Nanobody design against a DUF2141 domain-containing protein

The target is a DUF2141 domain-containing protein from Alphaproteobacteria: MTRSIFYSVLAALAFSAPALADGIALTVEGVRNANGKLLIIVFDDANAFDTLDMTKAVDYAEVPAKQGAVQHEFKALNKGPYAVLALHDENGDQNLNMEGEQLLEGIGASGVPTPEFDTDFAAASVMPGDVSISLYYDK

The starting nanobody, numbered sequentially along its chain, is: QVQLQESGGGLVQAGGSLRLSCAVSGIPFRYYVMYWYRQAPGKQRELVAIITRLGKADYADSAKGRFTISRDNTKNTVYLQMDNLKPEDTAVYYCNAEFVFSEYWGQGTQVTVSS

Predicted structure:
């Protein structure tokens, strides 16, 4: 009679704690250099994201850049779905007007990775938890 | 040196058509959301149409069914096809480009619709 052994195995599998639902734990990867800062904008609305309507952003952060990866936490973002946009503002002048015909600064969005920022809200949608964004640079 | 240069305005009879163009240089056009606004004398500037990076269009009520916004990312150009024009469409039409906090305006093109 070996029926009692199965219950202890199932209990051990239930021990894998989900990621703590304390908002979004963001990692921005592929940061080219430590110049300036990352601008991180969060939307929870498809029209707001698809038009980049900053007046409808639900959260925003400016984080010092460092080469490789940068981490940031949005503790209050516990509902979802969200779309997260990350920009590398290398000159850090807080004037966010883009310059030149080439995208000289890094850009990325949550969800499905696209190397050229070719994504809408549905493709960028994530739920609270661990979120990664990879930056894309035109050159 | 960002430039937004509108063209295609002019004088047209009521019921006629015009196609406005806005040629864009000095920015990575494909990332920008493009807008058409208009301003009649003595009135506030009003939104006419919007087209997203991915080509999704939306219109003010006054433009729906008569105006069509489109974009050609290979030519860095946004268009406004205006059909069945009315005297109340008389205004200066402006294109606008926005990406996050970056915003640029053209100088405008006059559209005059005679009755």
């Amino acid at each position: 009679m070996t029926r009692s052994i199965f219950y202890s195995v199932l209990a051990a599998l239930a021990f894998s704690a989900p990621a703590l639902a304390d908002g979004i734990a963001l990692t921005v990867e592929g940061v080219r250099n430590a110049n300036g800062k990352l601008l991180i904008i969060v939307f929870d609305d498809a029209n707001a994201f698809d038009t980049l309507d900053m007046t409808k952003a639900v959260d925003y952060a400016e984080v010092p850049a460092k080469q490789g990866a940068v981490q940031h936490e949005f503790k209050a973002l516990n509902k979802g779905p969200y779309a997260v946009l990350a920009l590398h503002d290398e000159n850090g002048d807080q004037n966010l007007n883009m310059e030149g015909e080439q995208l000289l600064e890094g850009i990325g969005a949550s969800g499905v990775p696209t190397p050229e920022f070719d994504t809408d809200f549905a493709a960028a949608s994530v739920m609270p938890g661990d979120v990664s964004i990879s930056l894309y640079y035109d050159k | 040196q960002v430039q937004l240069q509108e063209s295609g305005g002019g004088l047209v009879q009521a019921g006629g058509s015009l196609r406005l163009s806005c040629a864009v240089s000095g920015i990575p056009f494909r990332y920008y959301v493009m807008y058409w606004y208009r301003q009649a004398p003595g009135k506030q500037r009003e939104l006419v149409a919007i087209i997203t990076r991915l080509g999704k269009a939306d219109y003010a009520d006054s433009a729906k069914g008569r105006f069509t916004i489109s974009r050609d990312n290979t030519k860095n150009t946004v268009y406004l096809q205006m059909d069945n024009l009315k005297p109340e469409d008389t205004a200066v039409y402006y294109c606008n480009a926005e990406f996050v906090f970056s915003e640029y305006w053209g100088q405008g093109t006059q559209v005059t619709v005679s009755s």

All structures and binding effects here are computed, not measured.

Round 1. We begin with T52N/K56A/F99M in the binder, and the result is a large predicted loss. Originally, T52 and K56 in CDR2 lie near the target's D50, while F99 in CDR3 rests against the target's hydrophobic L52, L87 and I107. The mutant cannot be placed reliably. Trading a rigid ring for flexible methionine may be costly, but we cannot separate the mutations.

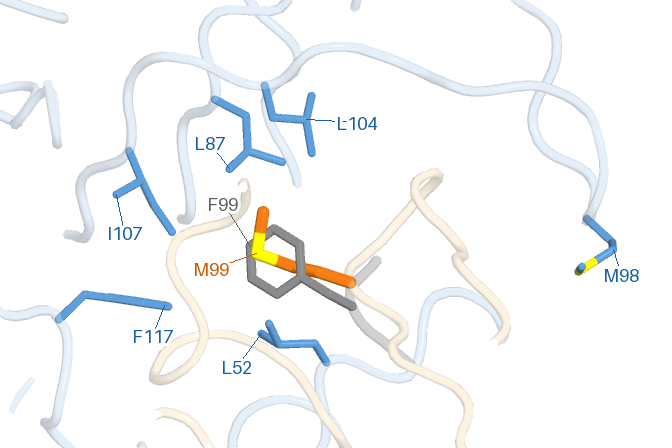
F99M near target L52, L87 and I107, with the old side chain gray, the new one orange and target residues blue. Only one of the repeated predictions is pictured each time, with dashes for its possible hydrogen bonds; the discussion ignores those that don't recur across predictions.

Round 2. P28Q/V100W/F101T ranks far worse than the start. In CDR1, P28 only grazes the target, but in CDR3, V100 meets the target's M54 and F101 meets its M54 and Y60. Again no dependable pose emerges. Tryptophan may be too bulky here, and threonine too small and polar to replace a ring.

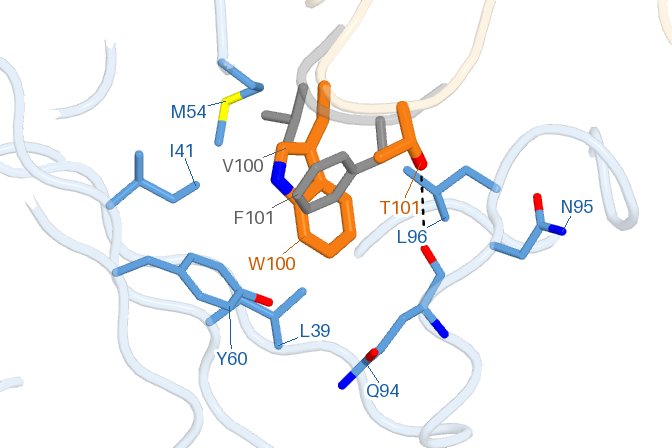
V100W/F101T beside target L39, M54 and Y60.

Round 3. With R53K/L54K/E98R, predicted affinity increases. In CDR2, K53 keeps arginine's contact with the target's F117 and its hydrogen bond to the T119 backbone, and adds one to the F117 backbone. L54 lay along the target's acidic D118–D120 stretch, where K54 now forms a salt bridge with D120. Position 98 makes no lasting contact either way. Better charge matching is a plausible reason, and all three mutations enter the best design so far.

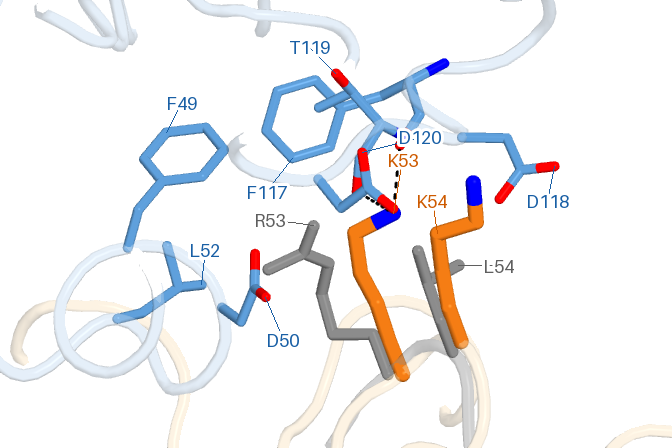
R53K/L54K with target F117, D118, T119 and D120.

Round 4. F99W/V100R/F101Y is predicted to weaken binding greatly, so we keep the round 3 design. There, these CDR3 residues cover a largely nonpolar target surface that includes L39, L52, M54, Y60, L96 and I107. The mutant has no trustworthy pose. Added bulk, charge or polarity could each disturb such a fit.

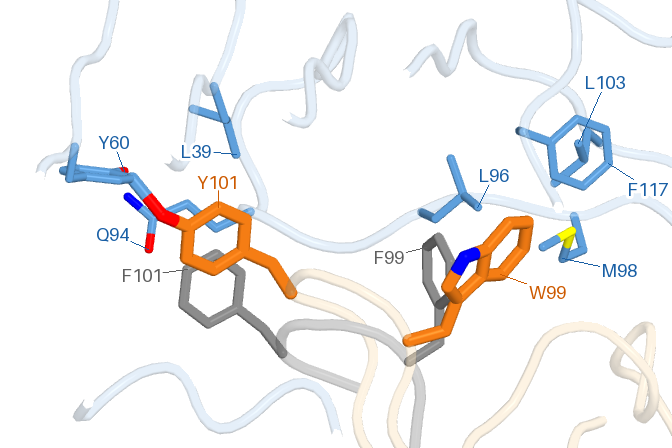
F99W/F101Y near target L39, Y60, L96 and F117.

Round 5. P28V/Y104G leaves predicted affinity essentially unchanged and is not adopted. P28 rests on the target's M98, whereas valine only brushes its E101 and D138. Binder position 104 has no persistent contact before or after. Neither side chain seems essential in this design.

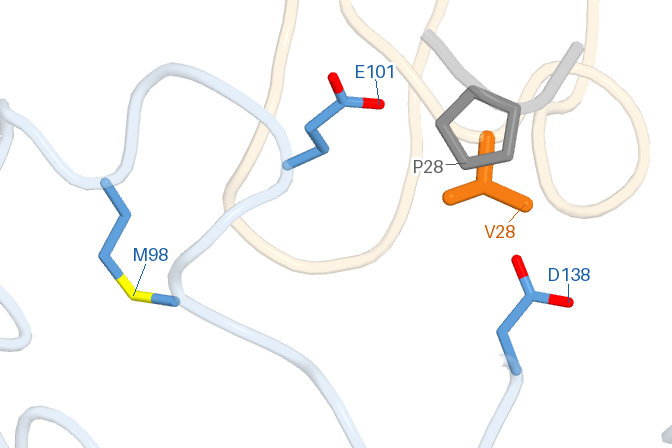
P28V with target M98, E101 and D138.

Round 6. For V100G/Y104K, we see a large predicted loss. Valine sits against the target's M54, while glycine scarcely reaches L52 or M54. Binder position 104 stays off the interface, and a new salt bridge from binder K54 to target D118 does not compensate. Glycine probably both removes packing and loosens CDR3.

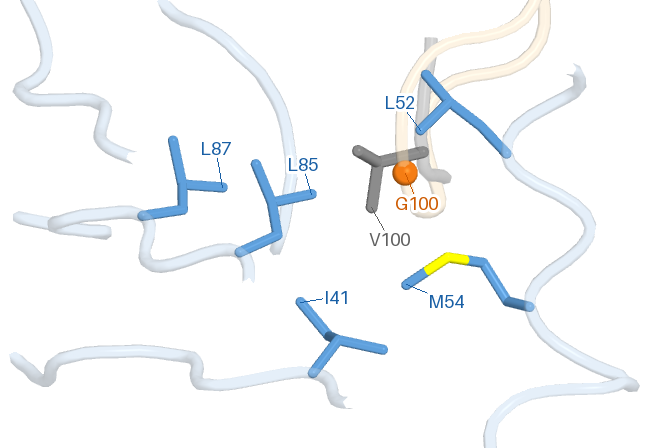
V100G beside target L52, M54 and L85.

Round 7. G55S/F101E is expected to reduce affinity. F101 lies against the target's L39, M54, Y60 and Q94, but glutamate keeps only glancing contact with the last of these and M54. Binder position 55 has no stable contact, although neighboring K54 loses its salt bridge to target D120. A carboxylate seems poorly suited to this mostly hydrophobic patch.

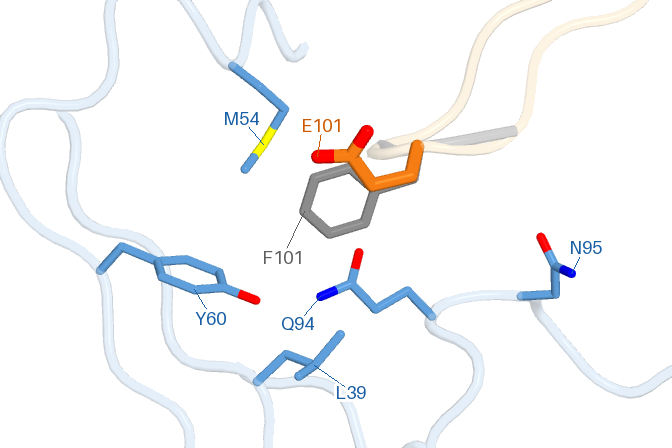
F101E near target L39, M54, Y60 and Q94.

Round 8. G26D/Y31I/S102N ranks about level with the best design so far, which stays in place. In CDR1, D26 touches the target as lightly as glycine did, and I31 keeps tyrosine's contact with target F117 while adding L103. In CDR3, N102 settles against the target's N95, which serine barely reached, and hydrogen bonds to its L96 backbone. These extra contacts do not explain the flat result.

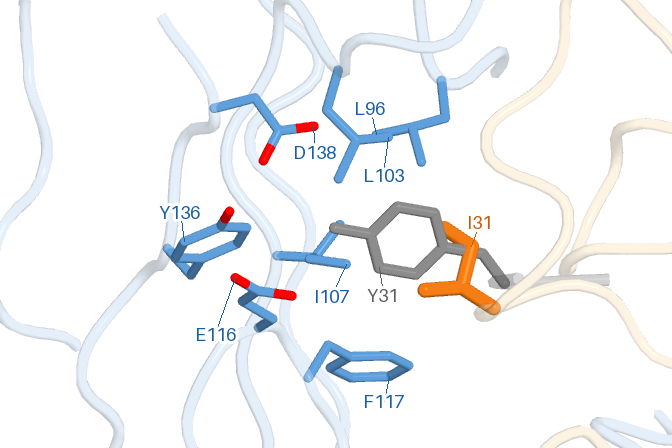
Y31I with target L103, I107 and F117.

Round 9. Predicted affinity decreases sharply with Y31F/Y32R/K54T. F31 actually extends beyond the target's F117 to L96, L103 and I107, while binder position 32 remains marginal. T54, however, gives up lysine's salt bridge to target D120 and only skims that loop. Losing lysine's reach and charge may matter, though the new arginine could also contribute.

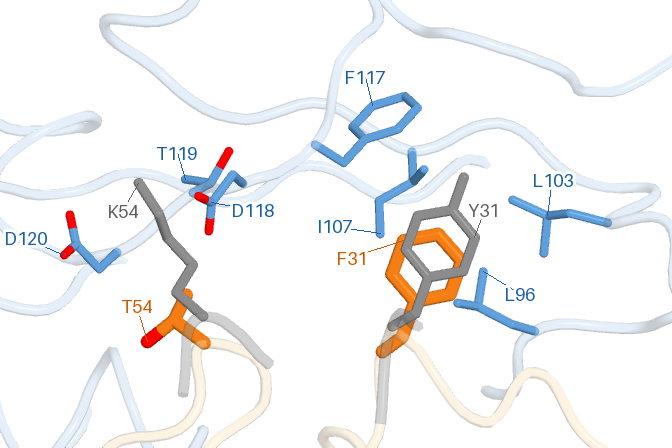
Y31F/K54T near target L103, F117, T119 and D120.

Round 10. V100P/S102Q is predicted to strengthen binding. P100 retains valine's contact with the target's M54 and adds L52. Where serine hardly touched, Q102 hydrogen bonds to target N95 and lies against N95 and L96. Binder F101 also reaches target I41. Proline may brace CDR3 while glutamine supplies polar reach. The gain comes even though binder K54 loses its salt bridge and K53 some of its contacts. Both mutations join the best design so far.

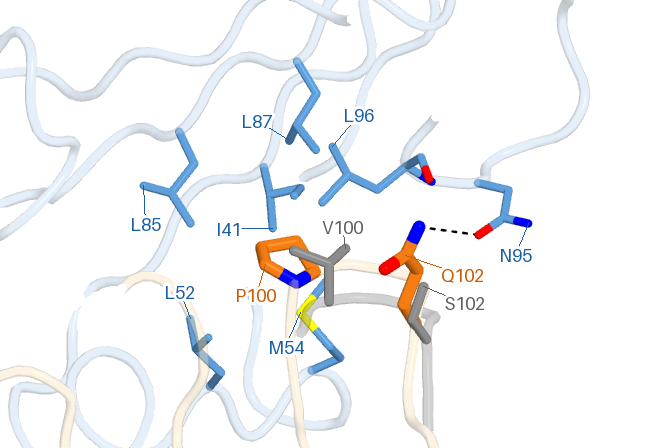
V100P/S102Q with target L52, M54, N95 and L96.

Round 11. P28N/Y32R ranks worse than the round 10 design. P28 had rested on the target's M98 and E101, and Y32 had brushed L96 and M98, but neither replacement holds a contact. Binder Y31 also leaves target I107, and Q102 loses its hydrogen bond to target N95. The mutations may disturb CDR1 and the neighboring CDR3.

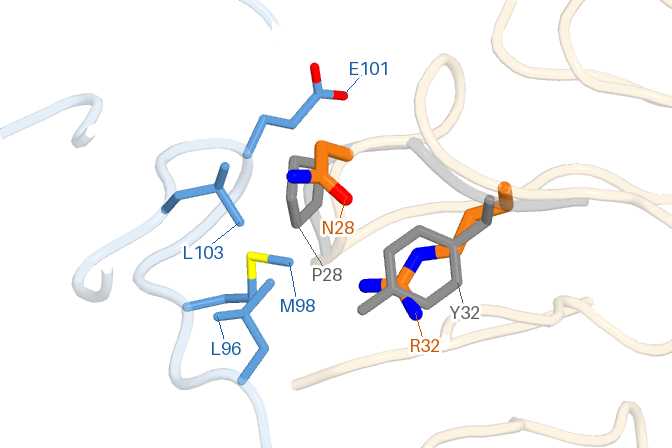
P28N/Y32R near target L96, M98 and E101.

Round 12. Y32W/F101D gives a predicted loss. W32 sits more fully on the target's M98 than tyrosine did. D101, though, touches target L39 and Q94 while abandoning the ring's contacts with I41, M54 and Y60. Binder K54 regains its salt bridge, but as in round 7, an acid seems a poor substitute for F101.

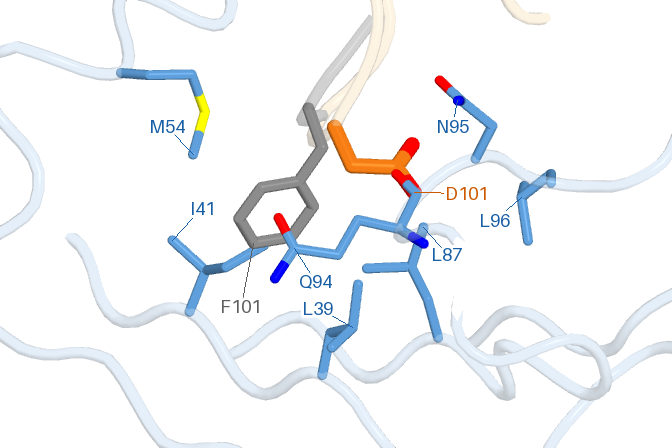
F101D beside target L39, I41, M54 and Q94.

Round 13. T52S/D58F, both in CDR2, is expected to enhance affinity. Serine stays against the target's D50, as threonine did. D58 hardly reached the target's N47, whereas F58 lies across N47, D50 and T51 on a helix. The ring likely adds buried surface while removing a negative charge near target D50. We carry the pair forward as the best design so far.

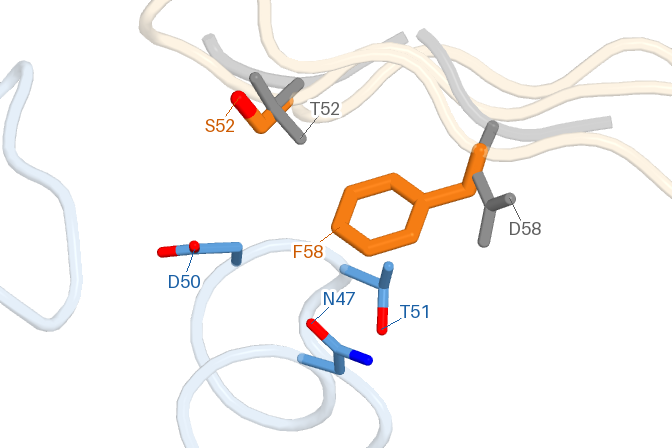
T52S/D58F with target N47, D50 and T51.

Round 14. With I27V/F99Y/F101L, predicted affinity decreases. V27 keeps isoleucine's contact with the target's M98. Y99 still meets target L87 and L96 but exchanges F117 for I107. L101 retains target L39, I41 and M54 but misses Y60, and binder P100 slips off target M54. Even conservative changes appear to upset this fit, though we cannot single one out.

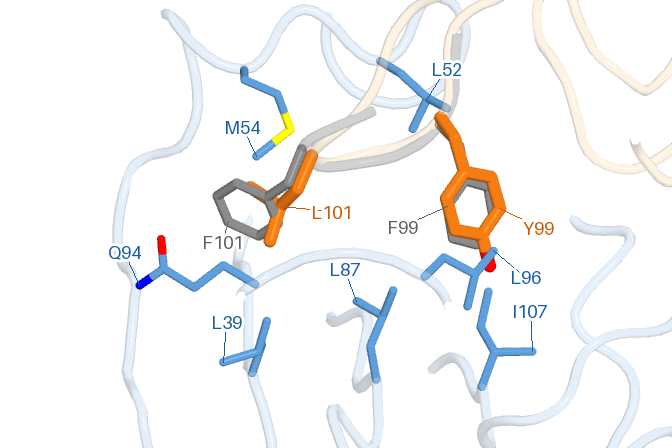
F99Y/F101L near target L39, M54, L87 and L96.

Round 15. Y31R/F58D is predicted to weaken binding relative to round 13. R31 forms salt bridges with the target's E116 and D138 but surrenders tyrosine's packing against L103, I107 and F117. Back at aspartate, binder position 58 only grazes target N47. The new charge pairs seemingly cannot repay the loss of both rings.

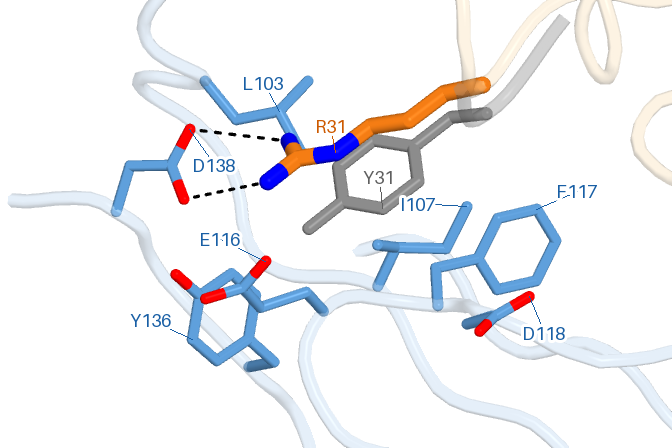
Y31R with target L103, E116, F117 and D138.

The best design overall comes from round 13 and carries T52S/R53K/L54K/D58F/E98R/V100P/S102Q. It ranks far better than the start, and its interface is modelled with confidence.

Its sequence is: QVQLQESGGGLVQAGGSLRLSCAVSGIPFRYYVMYWYRQAPGKQRELVAIISKKGKAFYADSAKGRFTISRDNTKNTVYLQMDNLKPEDTAVYYCNARFPFQEYWGQGTQVTVSS

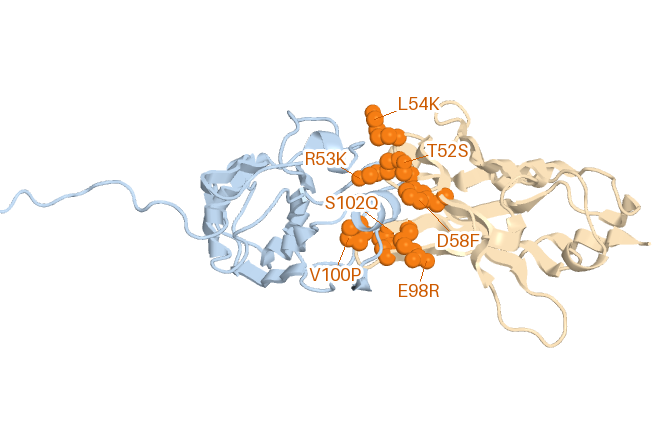
The final complex, with the target pale blue, the binder pale orange and side chains that differ from the start as orange spheres.

So what does this target want? Mutations always came in groups, so individual preferences are inferences. The predictions favor a hydrophobic CDR3 core: F99 against the target's L87, L96 and F117, a compact proline at 100 against its L52 and M54, and F101 against its L39, I41, M54 and Y60. Beside this core, they favor a polar side chain at binder position 102 that reaches target N95, as glutamine does.

In CDR1, the predictions favor a largely hydrophobic residue at 31, tyrosine or perhaps isoleucine, facing the target's L103 and F117, with binder I27 and P28 resting on target M98. In CDR2, they favor lysines at 53 and 54 along the target's F117–D120 loop, and a small residue at 52 with an aromatic ring at 58 against the helix bearing target D50.

They argue against replacing binder F99 or F101, especially with an acid at 101, against glycine or bulky residues at 100, and against arginine at 31 or 32. Above all, they favor preserving the hydrophobic fit, since added salt bridges did not rescue the designs that gave it up.